The target is a 4'-phosphopantetheinyl transferase superfamily protein from Bacteroidota.

Target sequence: MIKLKKINAFIAIGILDLHAFAKNRLDMPKRELEKAGSQFLLKQMLKTEIFEINYTAENKPFLKARTEHISISHSHDKLAIIINENENTGIDIELVRDKVLKIQHKFLNAAEVVFVKDNVEKLITIWAAKEAMYKAYGLKELDFKTNLFVEKFDSSVIFGKIEIGDLKKRFELRLENIDDYKMVYILNEL

Starting design, an 87-residue minibinder: SDAERRARAIRMHIIMVIELHVDLDDPGKRDAQEFHAFLLRLYAAVDRGDDARALDLLGGFDEQFAGNPGAQEFAAEIHQVARILSE

Backbone model:
């Protein structure tokens, strides 16, 4: 039901199977189930029930009165949380399915169109990488075509950047395959 | 203005998230086609900066999709777009 991973000294990731979690929580609305799942998974990751998840005006989650940075993502039957003890971060988990083809023109720049070539798994990977960076930035002001870029990636490593006005940030992200899902999280700002 | 472009980007992202994640029971059926068409019109209006059209579409959402559970799942996000536009 839960998978816990320690990535390094300050980064941990938890993954919850929402389908298995839901079996003992009959008739709970989807949004309520996702909130309960986040609470449950964070309890396991922090090894305490004493915490409170709050949200910014842009709906970015954070831990009240704690110093750890978090990012939360859910898609269909998976919920993922990243904790970074030192710096802001982002995570995105997405079921691989072809609906992304219909919106690719809304989030790809010209260079990305060329190397993606309508490949659904590559499209989901780029979307998840841009989401992870957008979440780390604060869920505001960035245009996915003109301010967020995925420069290159292979089976496990993604390089991306944010450019808006004079601000330039570059990131190393990690890609993991979990069942039929792509999970992408920020490893380092470069 | 730069602030208007940045606020528009927030709304366009919300609409993209809805489009990527919405599940409608039968995407070939009228109810599914109506919500998809609504999202396309809303995105286009927001993208071109047509605030009056976007607000008109958003103001009609609750009545138009009252009987559509798949669309209603995203009511909070639709209302968030409306709230941002009104500011």
């Amino acid at each position: 039901m839960i998978k816990l991973k320690k990535i390094n000294a300050f980064i941990a990731i938890g993954i919850l199977d929402l389908h298995a979690f839901a079996k003992n929580r009959l008739d709970m609305p989807k949004r309520e189930l996702e909130k309960a799942g986040s609470q449950f998974l964070l309890k396991q990751m922090l090894k305490t029930e004493i915490f409170e998840i709050n949200y910014t005006a842009e709906n970015k989650p954070f831990l009240k009165a704690r110093t750890e940075h978090i990012s939360i993502s859910h898609s269909h039957d998976k919920l993922a949380i990243i904790i970074n003890e030192n710096e802001n971060t982002g995570i995105d988990i997405e079921l691989v399915r072809d609906k992304v083809l219909k919106i690719q023109h809304k989030f790809l720049n010209a260079a990305e169109v060329v190397f993606v070539k309508d490949n659904v798994e590559k499209l989901i990977t780029i979307w998840a990488a841009k989401e992870a960076m957008y979440k780390a930035y604060g869920l505001k002001e960035l245009d996915f075509k003109t301010n967020l870029f995925v420069e290159k990636f292979d089976s496990s490593v993604i390089f991306g950047k944010i450019e808006i006005g004079d601000l330039k940030k570059r990131f190393e992200l990690r890609l993991e395959n979990i069942d039929d899902y792509k999970m992408v999280y920020i490893l380092n700002e470069l | 203005s730069d602030a208007e472009r940045r606020a528009r980007a927030i709304r366009m992202h919300i609409i993209m998230v809805i489009e990527l994640h919405v599940d409608l029971d039968d995407p070939g059926k009228r109810d599914a086609q109506e919500f998809h068409a609504f999202l396309l019109r809303l995105y286009a209006a927001v993208d071109r900066g047509d605030d009056a059209r976007a607000l008109d579409l958003l103001g009609g959402f609750d009545e138009q999709f009252a009987g559509n559970p798949g669309a209603q799942e995203f009511a909070a996000e639709i209302h968030q777009v409306a709230r941002i536009l009104s500011e």

All structures and binding outcomes here are computational predictions, and none comes from an experiment.

## Round 1: I10V and K29N

With I10V and K29N together, predicted affinity for the target increases. Binder position 10, in helix 1, lies against target Lys140, and valine keeps that contact despite being a carbon shorter than isoleucine. Position 29 is in a binder loop and makes no lasting contact as either lysine or asparagine. The contacts don't explain the gain, and neither mutation can be credited alone. Both are carried forward in what is now the current lead.

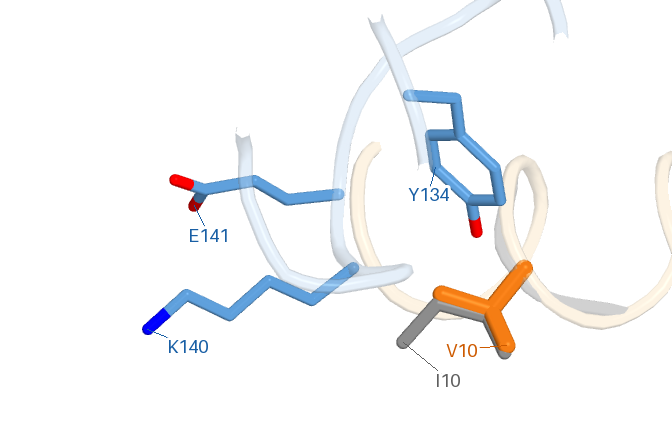
I10V near target Tyr134, Lys140 and Glu141, with the old side chain in gray, the new one in orange and target residues in blue. The close-ups each come from a single predicted structure, whose polar contacts are dashed; only those that persist from model to model count as bonds in the text.

## Round 2: R6N and H13F

By the model's reckoning, the R6N/H13F variant is a far weaker binder than the current lead. In the lead's helix 1, Arg6 forms a salt bridge with target Glu141 and leans on Ile164, while binder His13 hydrogen-bonds to target Glu131 and nestles against Tyr134 and Phe144.

The variant cannot be placed reliably on the target, so its contacts are unknown. Asparagine lacks arginine's charge and reach, and a phenyl ring cannot replace histidine's hydrogen bond. Either loss could be responsible, and both mutations are dropped.

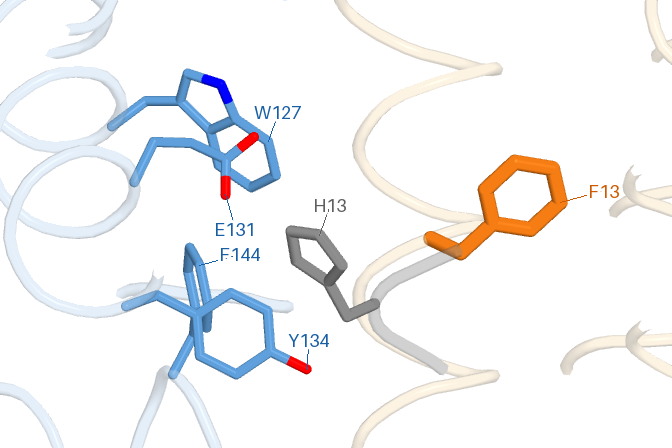
H13F, with the variant laid onto the earlier design's pose, beside target Trp127, Glu131, Tyr134 and Phe144.

## Round 3: D25E

In terms of predicted binding, D25E is neither a gain nor a loss. Asp25, in a binder loop, only grazes target Lys99, and the longer glutamate finds no regular partner. The charge is conserved and there seems little to lose here. The current lead keeps Asp25.

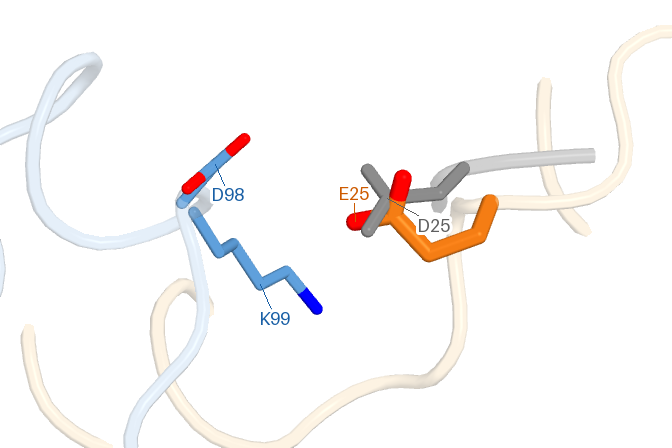
D25E with target Asp98 and Lys99.

## Round 4: E19V and L20F

Variant E19V/L20F behaves in the model as a severely compromised binder. Glu19, in binder helix 1, rests on target Ile103 and forms a salt bridge with Lys106. Valine still meets Ile103 and gains a backbone hydrogen bond to target Arg97, but the salt bridge is gone.

Binder Leu20 sits in a hydrophobic patch of target Val100, Ile103 and Trp127. Phenylalanine keeps these neighbours, along with the backbone hydrogen bond to Arg97, and also reaches target Phe107 and Ile124. The extra packing does not rescue the pair, which is discarded.

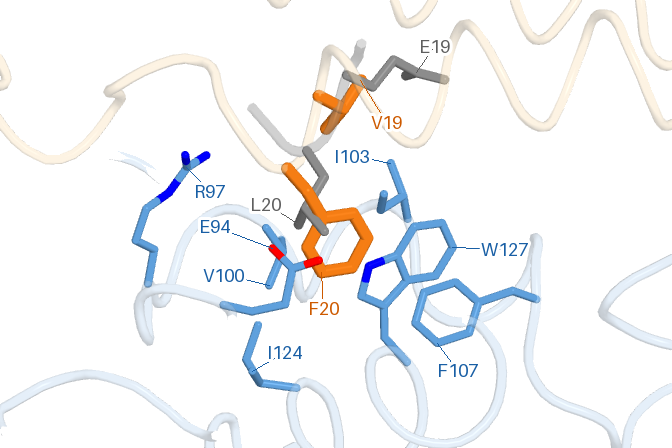
L20F and E19V among target Arg97, Val100, Ile103, Phe107, Ile124 and Trp127.

## Round 5: E19V

From what the model says, E19V alone likely diminishes binding by a large margin. Val19 loses the salt bridge to target Lys106 and merely brushes Lys99 and Ile103. Contacts shift along the helix too: binder Leu20 loses its backbone hydrogen bond to target Arg97, and binder Met16 trades target Phe144 for Ile103.

This mutation is therefore sufficient for a loss like that of round 4. My reading is that the glutamate's charge pairing helps seat this end of helix 1, though valine's poor helix propensity may contribute. Glu19 stays.

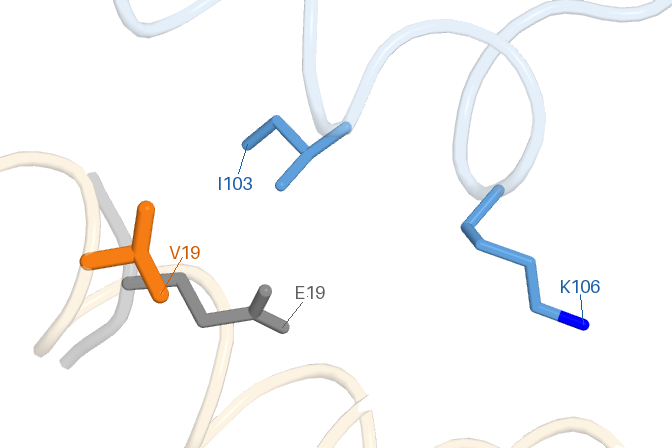
E19V with target Ile103 and Lys106.

## Round 6: I18T

The I18T variant's computed affinity is essentially maintained. Although position 18 belongs to binder helix 1, neither isoleucine nor the more polar threonine engages the target. Farther along the helix, binder Ala9 and Val10 exchange target Asp143 and Lys140 for contacts around Glu141, and binder Tyr43 leaves target Lys106, with no evident net effect. The current lead is unchanged.

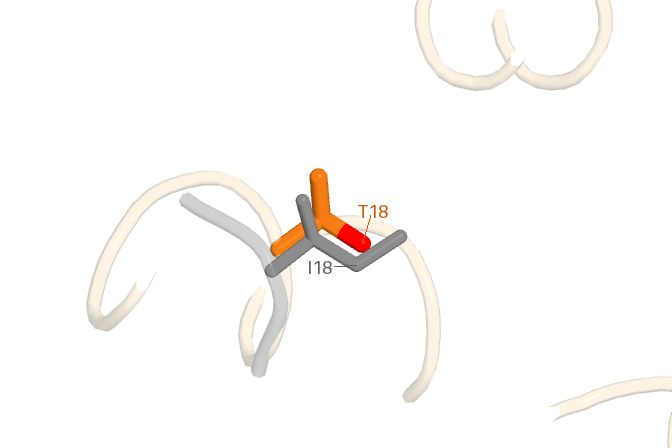
I18T, with no target residue near enough to draw.

## Round 7: F38Y

As the model reckons it, F38Y makes about as good a binder as the current lead. Phe38 is in binder helix 2 and has no persistent contact with the target. Tyrosine keeps the ring and adds a hydroxyl that finds no target partner, which fits the neutral result. The mutation is not retained.

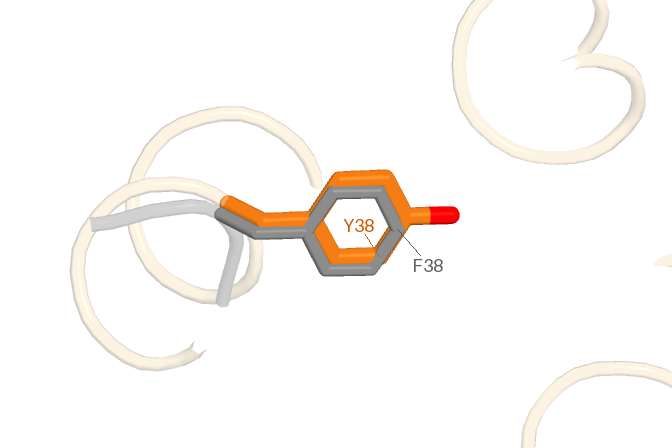
F38Y, with no target residue within drawing range.

## Round 8: D25E and F38Y

For modelled binding, combining D25E and F38Y is no real step forward or back. Tyr38 again stays out of the interface, but this time binder Glu25 forms a salt bridge with target Arg97, where aspartate only skimmed Lys99. That bridge is absent in round 3, so it may be a fleeting one, and a charge pair on an exposed loop often earns little against competition from water. Neither mutation is kept.

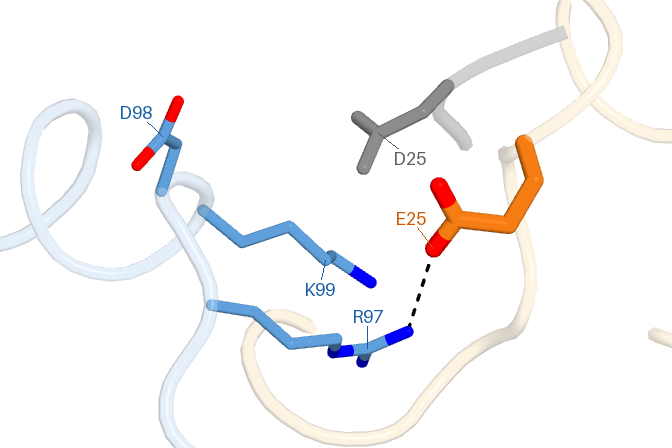
D25E with target Arg97, Asp98 and Lys99.

## Round 9: V10A

Variant V10A is predicted to behave as a much poorer binder. Binder Val10 lies against target Lys140, whereas alanine makes no sustained contact. Since isoleucine and valine both reach the target, I infer that this position needs more nonpolar bulk than a methyl group, probably to cover the hydrocarbon stem of a charged target side chain. The current lead keeps Val10.

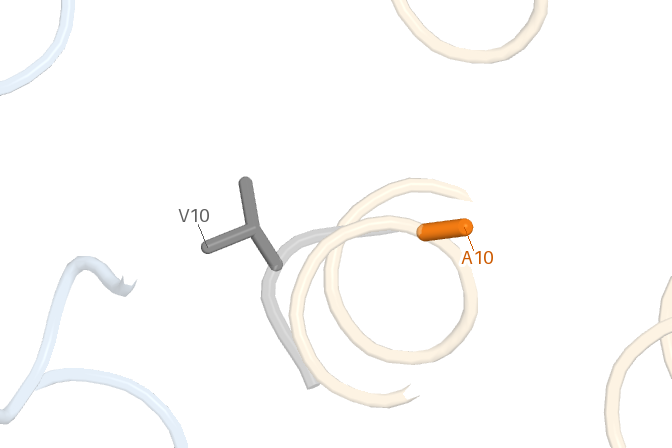
V10A, with the old binder laid onto the new pose and no target residue close enough to draw.

## Round 10: R6I and Q80Y

The model suggests that R6I with Q80Y likely has little effect on binding. Binder Ile6 still touches target Glu141 but gives up arginine's salt bridge and its contact with Ile164. Neighbouring binder Arg5 now pairs with Glu141, which may compensate. In binder helix 4, Gln80 had only a glancing contact with target Asn59. Tyrosine settles against target Lys140, while binder Glu77 loses its bridge to target Arg31.

Gains and losses may cancel, and the pair is not adopted. Arg6 is replaceable in this setting, which turns suspicion for round 2 toward H13F without proving it.

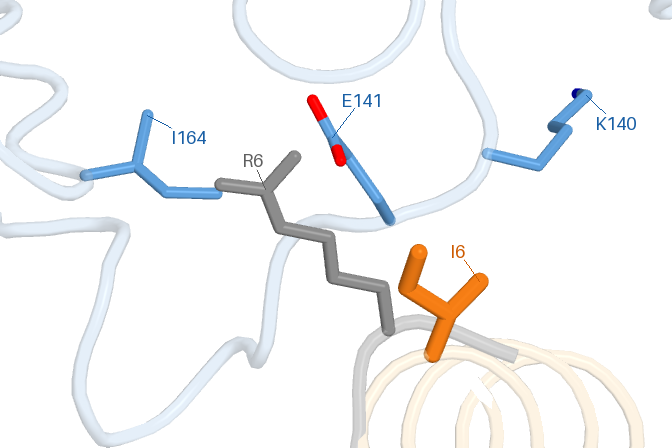
R6I with target Lys140, Glu141 and Ile164.

## Round 11: A9Y

The A9Y variant's predicted affinity falls sharply. Ala9, in binder helix 1, sits against Asp143 in a target loop, and with tyrosine there the model finds no dependable binding arrangement. The likely explanation is steric: where helix and loop approach closely enough for a methyl group to touch, an aromatic ring would push them apart. Ala9 remains.

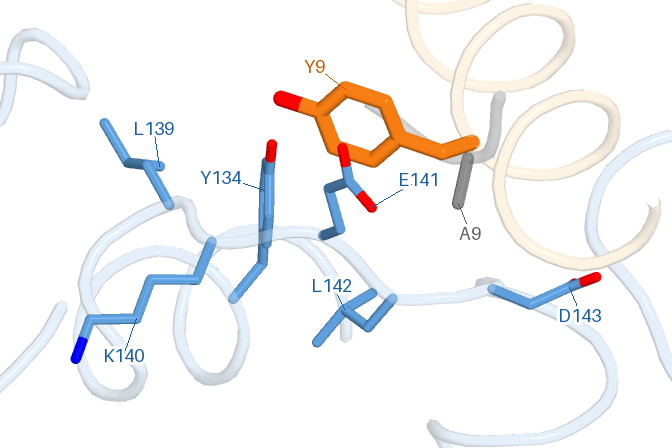
A9Y with target Tyr134 and the loop from Leu139 to Asp143.

## Round 12: L20F and D23N

By the model's estimate, the L20F/D23N variant binds about as well as the current lead. Binder Phe20 keeps leucine's backbone hydrogen bond to target Arg97 and its packing with Val100 and Ile103. It loses Trp127 but spreads onto Arg97, Lys99 and Ile124. In the binder loop, Asn23 gives up aspartate's faint contact with target Lys99, and nearby binder His21 loses its hydrogen bond to target Glu94.

The hydrophobic patch apparently accepts a larger residue, at least alongside D23N, consistent with E19V being the main problem in round 4. Neither mutation is carried forward.

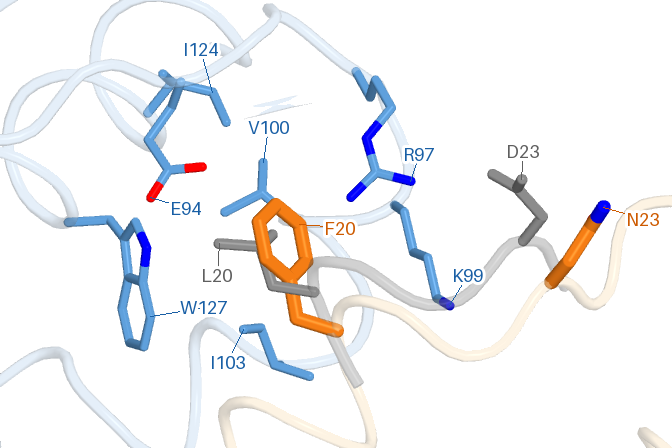
L20F and D23N with target Arg97, Lys99, Val100, Ile103, Ile124 and Trp127.

## Round 13: R11I

In terms of computed binding, R11I is a large improvement over the current lead. Neither arginine nor isoleucine at this helix 1 position makes a stable contact with the target, so the effect appears indirect. Binder Ala9 gains target Glu141 and Leu142, and binder Val10 moves from Lys140 to Glu141. Meanwhile binder Tyr43 and Glu77 let go of target Lys106 and Arg31, respectively.

Similar shifts bring no benefit in round 6, so the contacts do not explain the gain. Isoleucine might improve packing within the binder and steady helix 1, but that is conjecture. R11I joins I10V and K29N in the current lead.

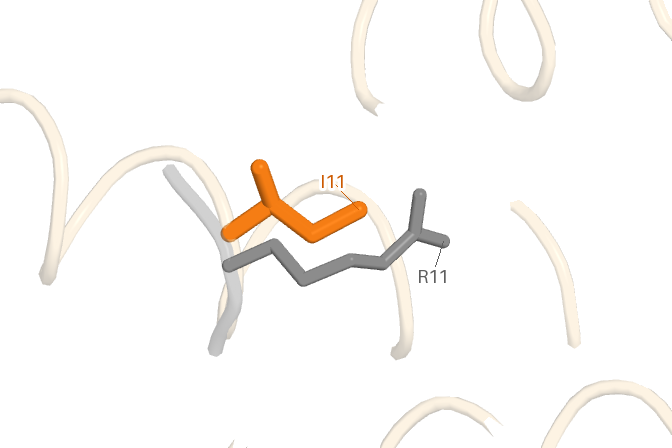
R11I, with no target residue near enough to show.

## Round 14: H21E

Variant H21E behaves in the prediction as a binder equivalent to the current lead. His21, at the end of binder helix 1, hydrogen-bonds to target Glu94. Glutamate puts a like charge beside Glu94 but forms a salt bridge with target Arg97, and binder Leu20 gains a backbone hydrogen bond to target Lys99. Attraction and repulsion may roughly balance, and the mutation is set aside.

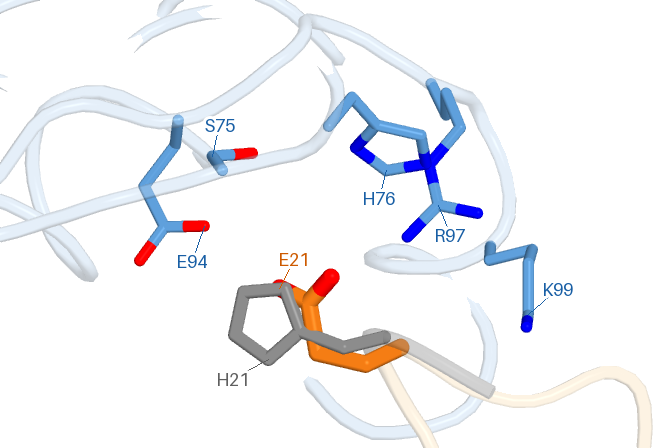
H21E with target Ser75, His76, Glu94, Arg97 and Lys99.

## Round 15: H21A

Going by the model, H21A likely leaves binding about where it is. Alanine forfeits the hydrogen bond to target Glu94 and only just reaches Arg97 and Lys99. Binder Leu20 again picks up the backbone bond to target Lys99, while binder Ala9 loses target Asp143. With histidine, glutamate and alanine faring alike, the simplest inference is that this side chain contributes little overall. The current lead keeps His21.

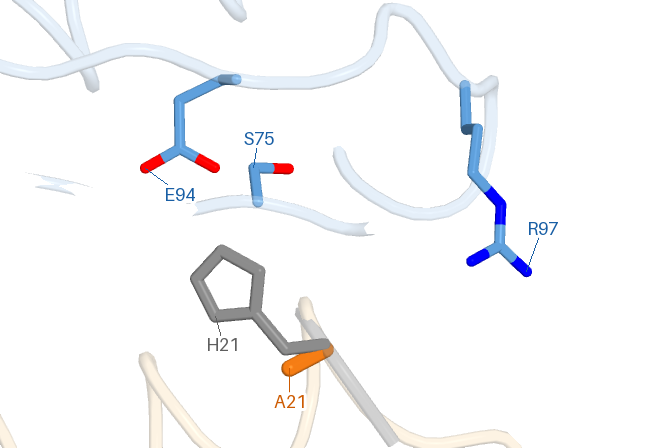
H21A with target Ser75, Glu94 and Arg97.

## Round 16: R5L

The R5L variant's expected affinity is roughly unchanged. Arg5, early in binder helix 1, makes only marginal contact with target Glu141, Asn147 and Ile164, and leucine makes none that persists. With binder Arg6 available to pair with Glu141, the neighbouring positive charge seems dispensable. R5L is not taken up.

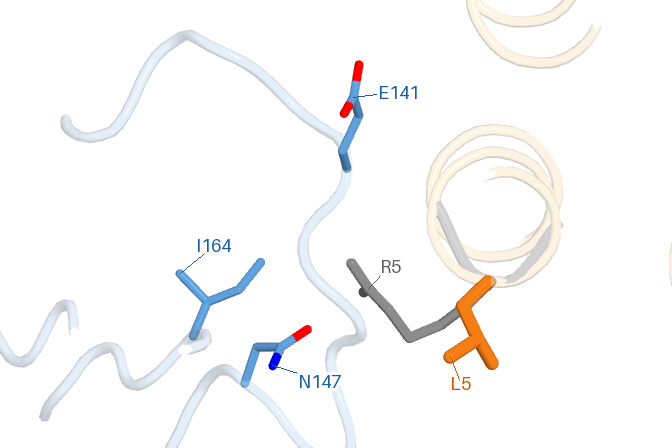
R5L with target Glu141, Asn147 and Ile164.

## The final design and what the target wants

The best design comes from round 13 and carries I10V, R11I and K29N. It is predicted to bind far better than the starting design, with a confidently modelled interface.

Final sequence: SDAERRARAVIMHIIMVIELHVDLDDPGNRDAQEFHAFLLRLYAAVDRGDDARALDLLGGFDEQFAGNPGAQEFAAEIHQVARILSE

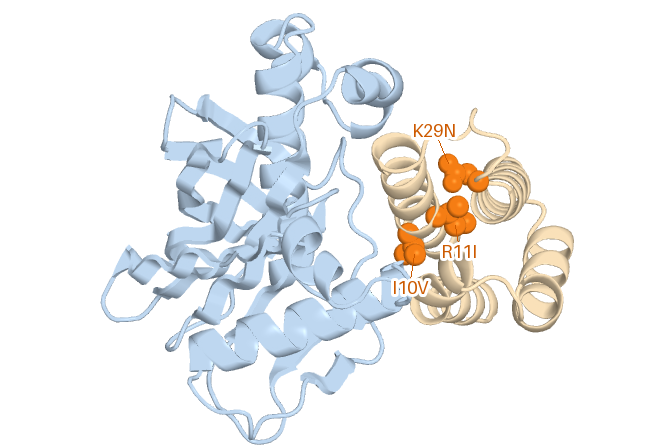
The whole final complex, with the target in pale blue, the binder in pale orange and the side chains that differ from the start as orange spheres.

The predictions favor an interface carried by binder helix 1. Against the target loop from Lys140 to Asp143, they favor a small residue at position 9 and a branched nonpolar one, such as valine, at 10. At the other end, they favor Glu19 opposite target Lys106, and a substantial hydrophobic residue at 20 against target Val100 and Ile103.

In between, binder His13 bonds to target Glu131 among aromatic neighbours and looks worth preserving, although it is never mutated alone. Binder Met16 and Val17 cover target Trp127, and helix 4 adds salt bridges from Glu73 and Glu77 to target Arg31 and Lys140. These positions are untested.

Binder positions 5, 18, 21, 25 and 38 tolerate the substitutions tried, whereas position 11 strongly favors isoleucine over arginine despite making no steady contact. The predictions argue against crowding position 9, trimming position 10 to alanine, replacing Glu19 with valine, or giving up Arg6 and His13 together.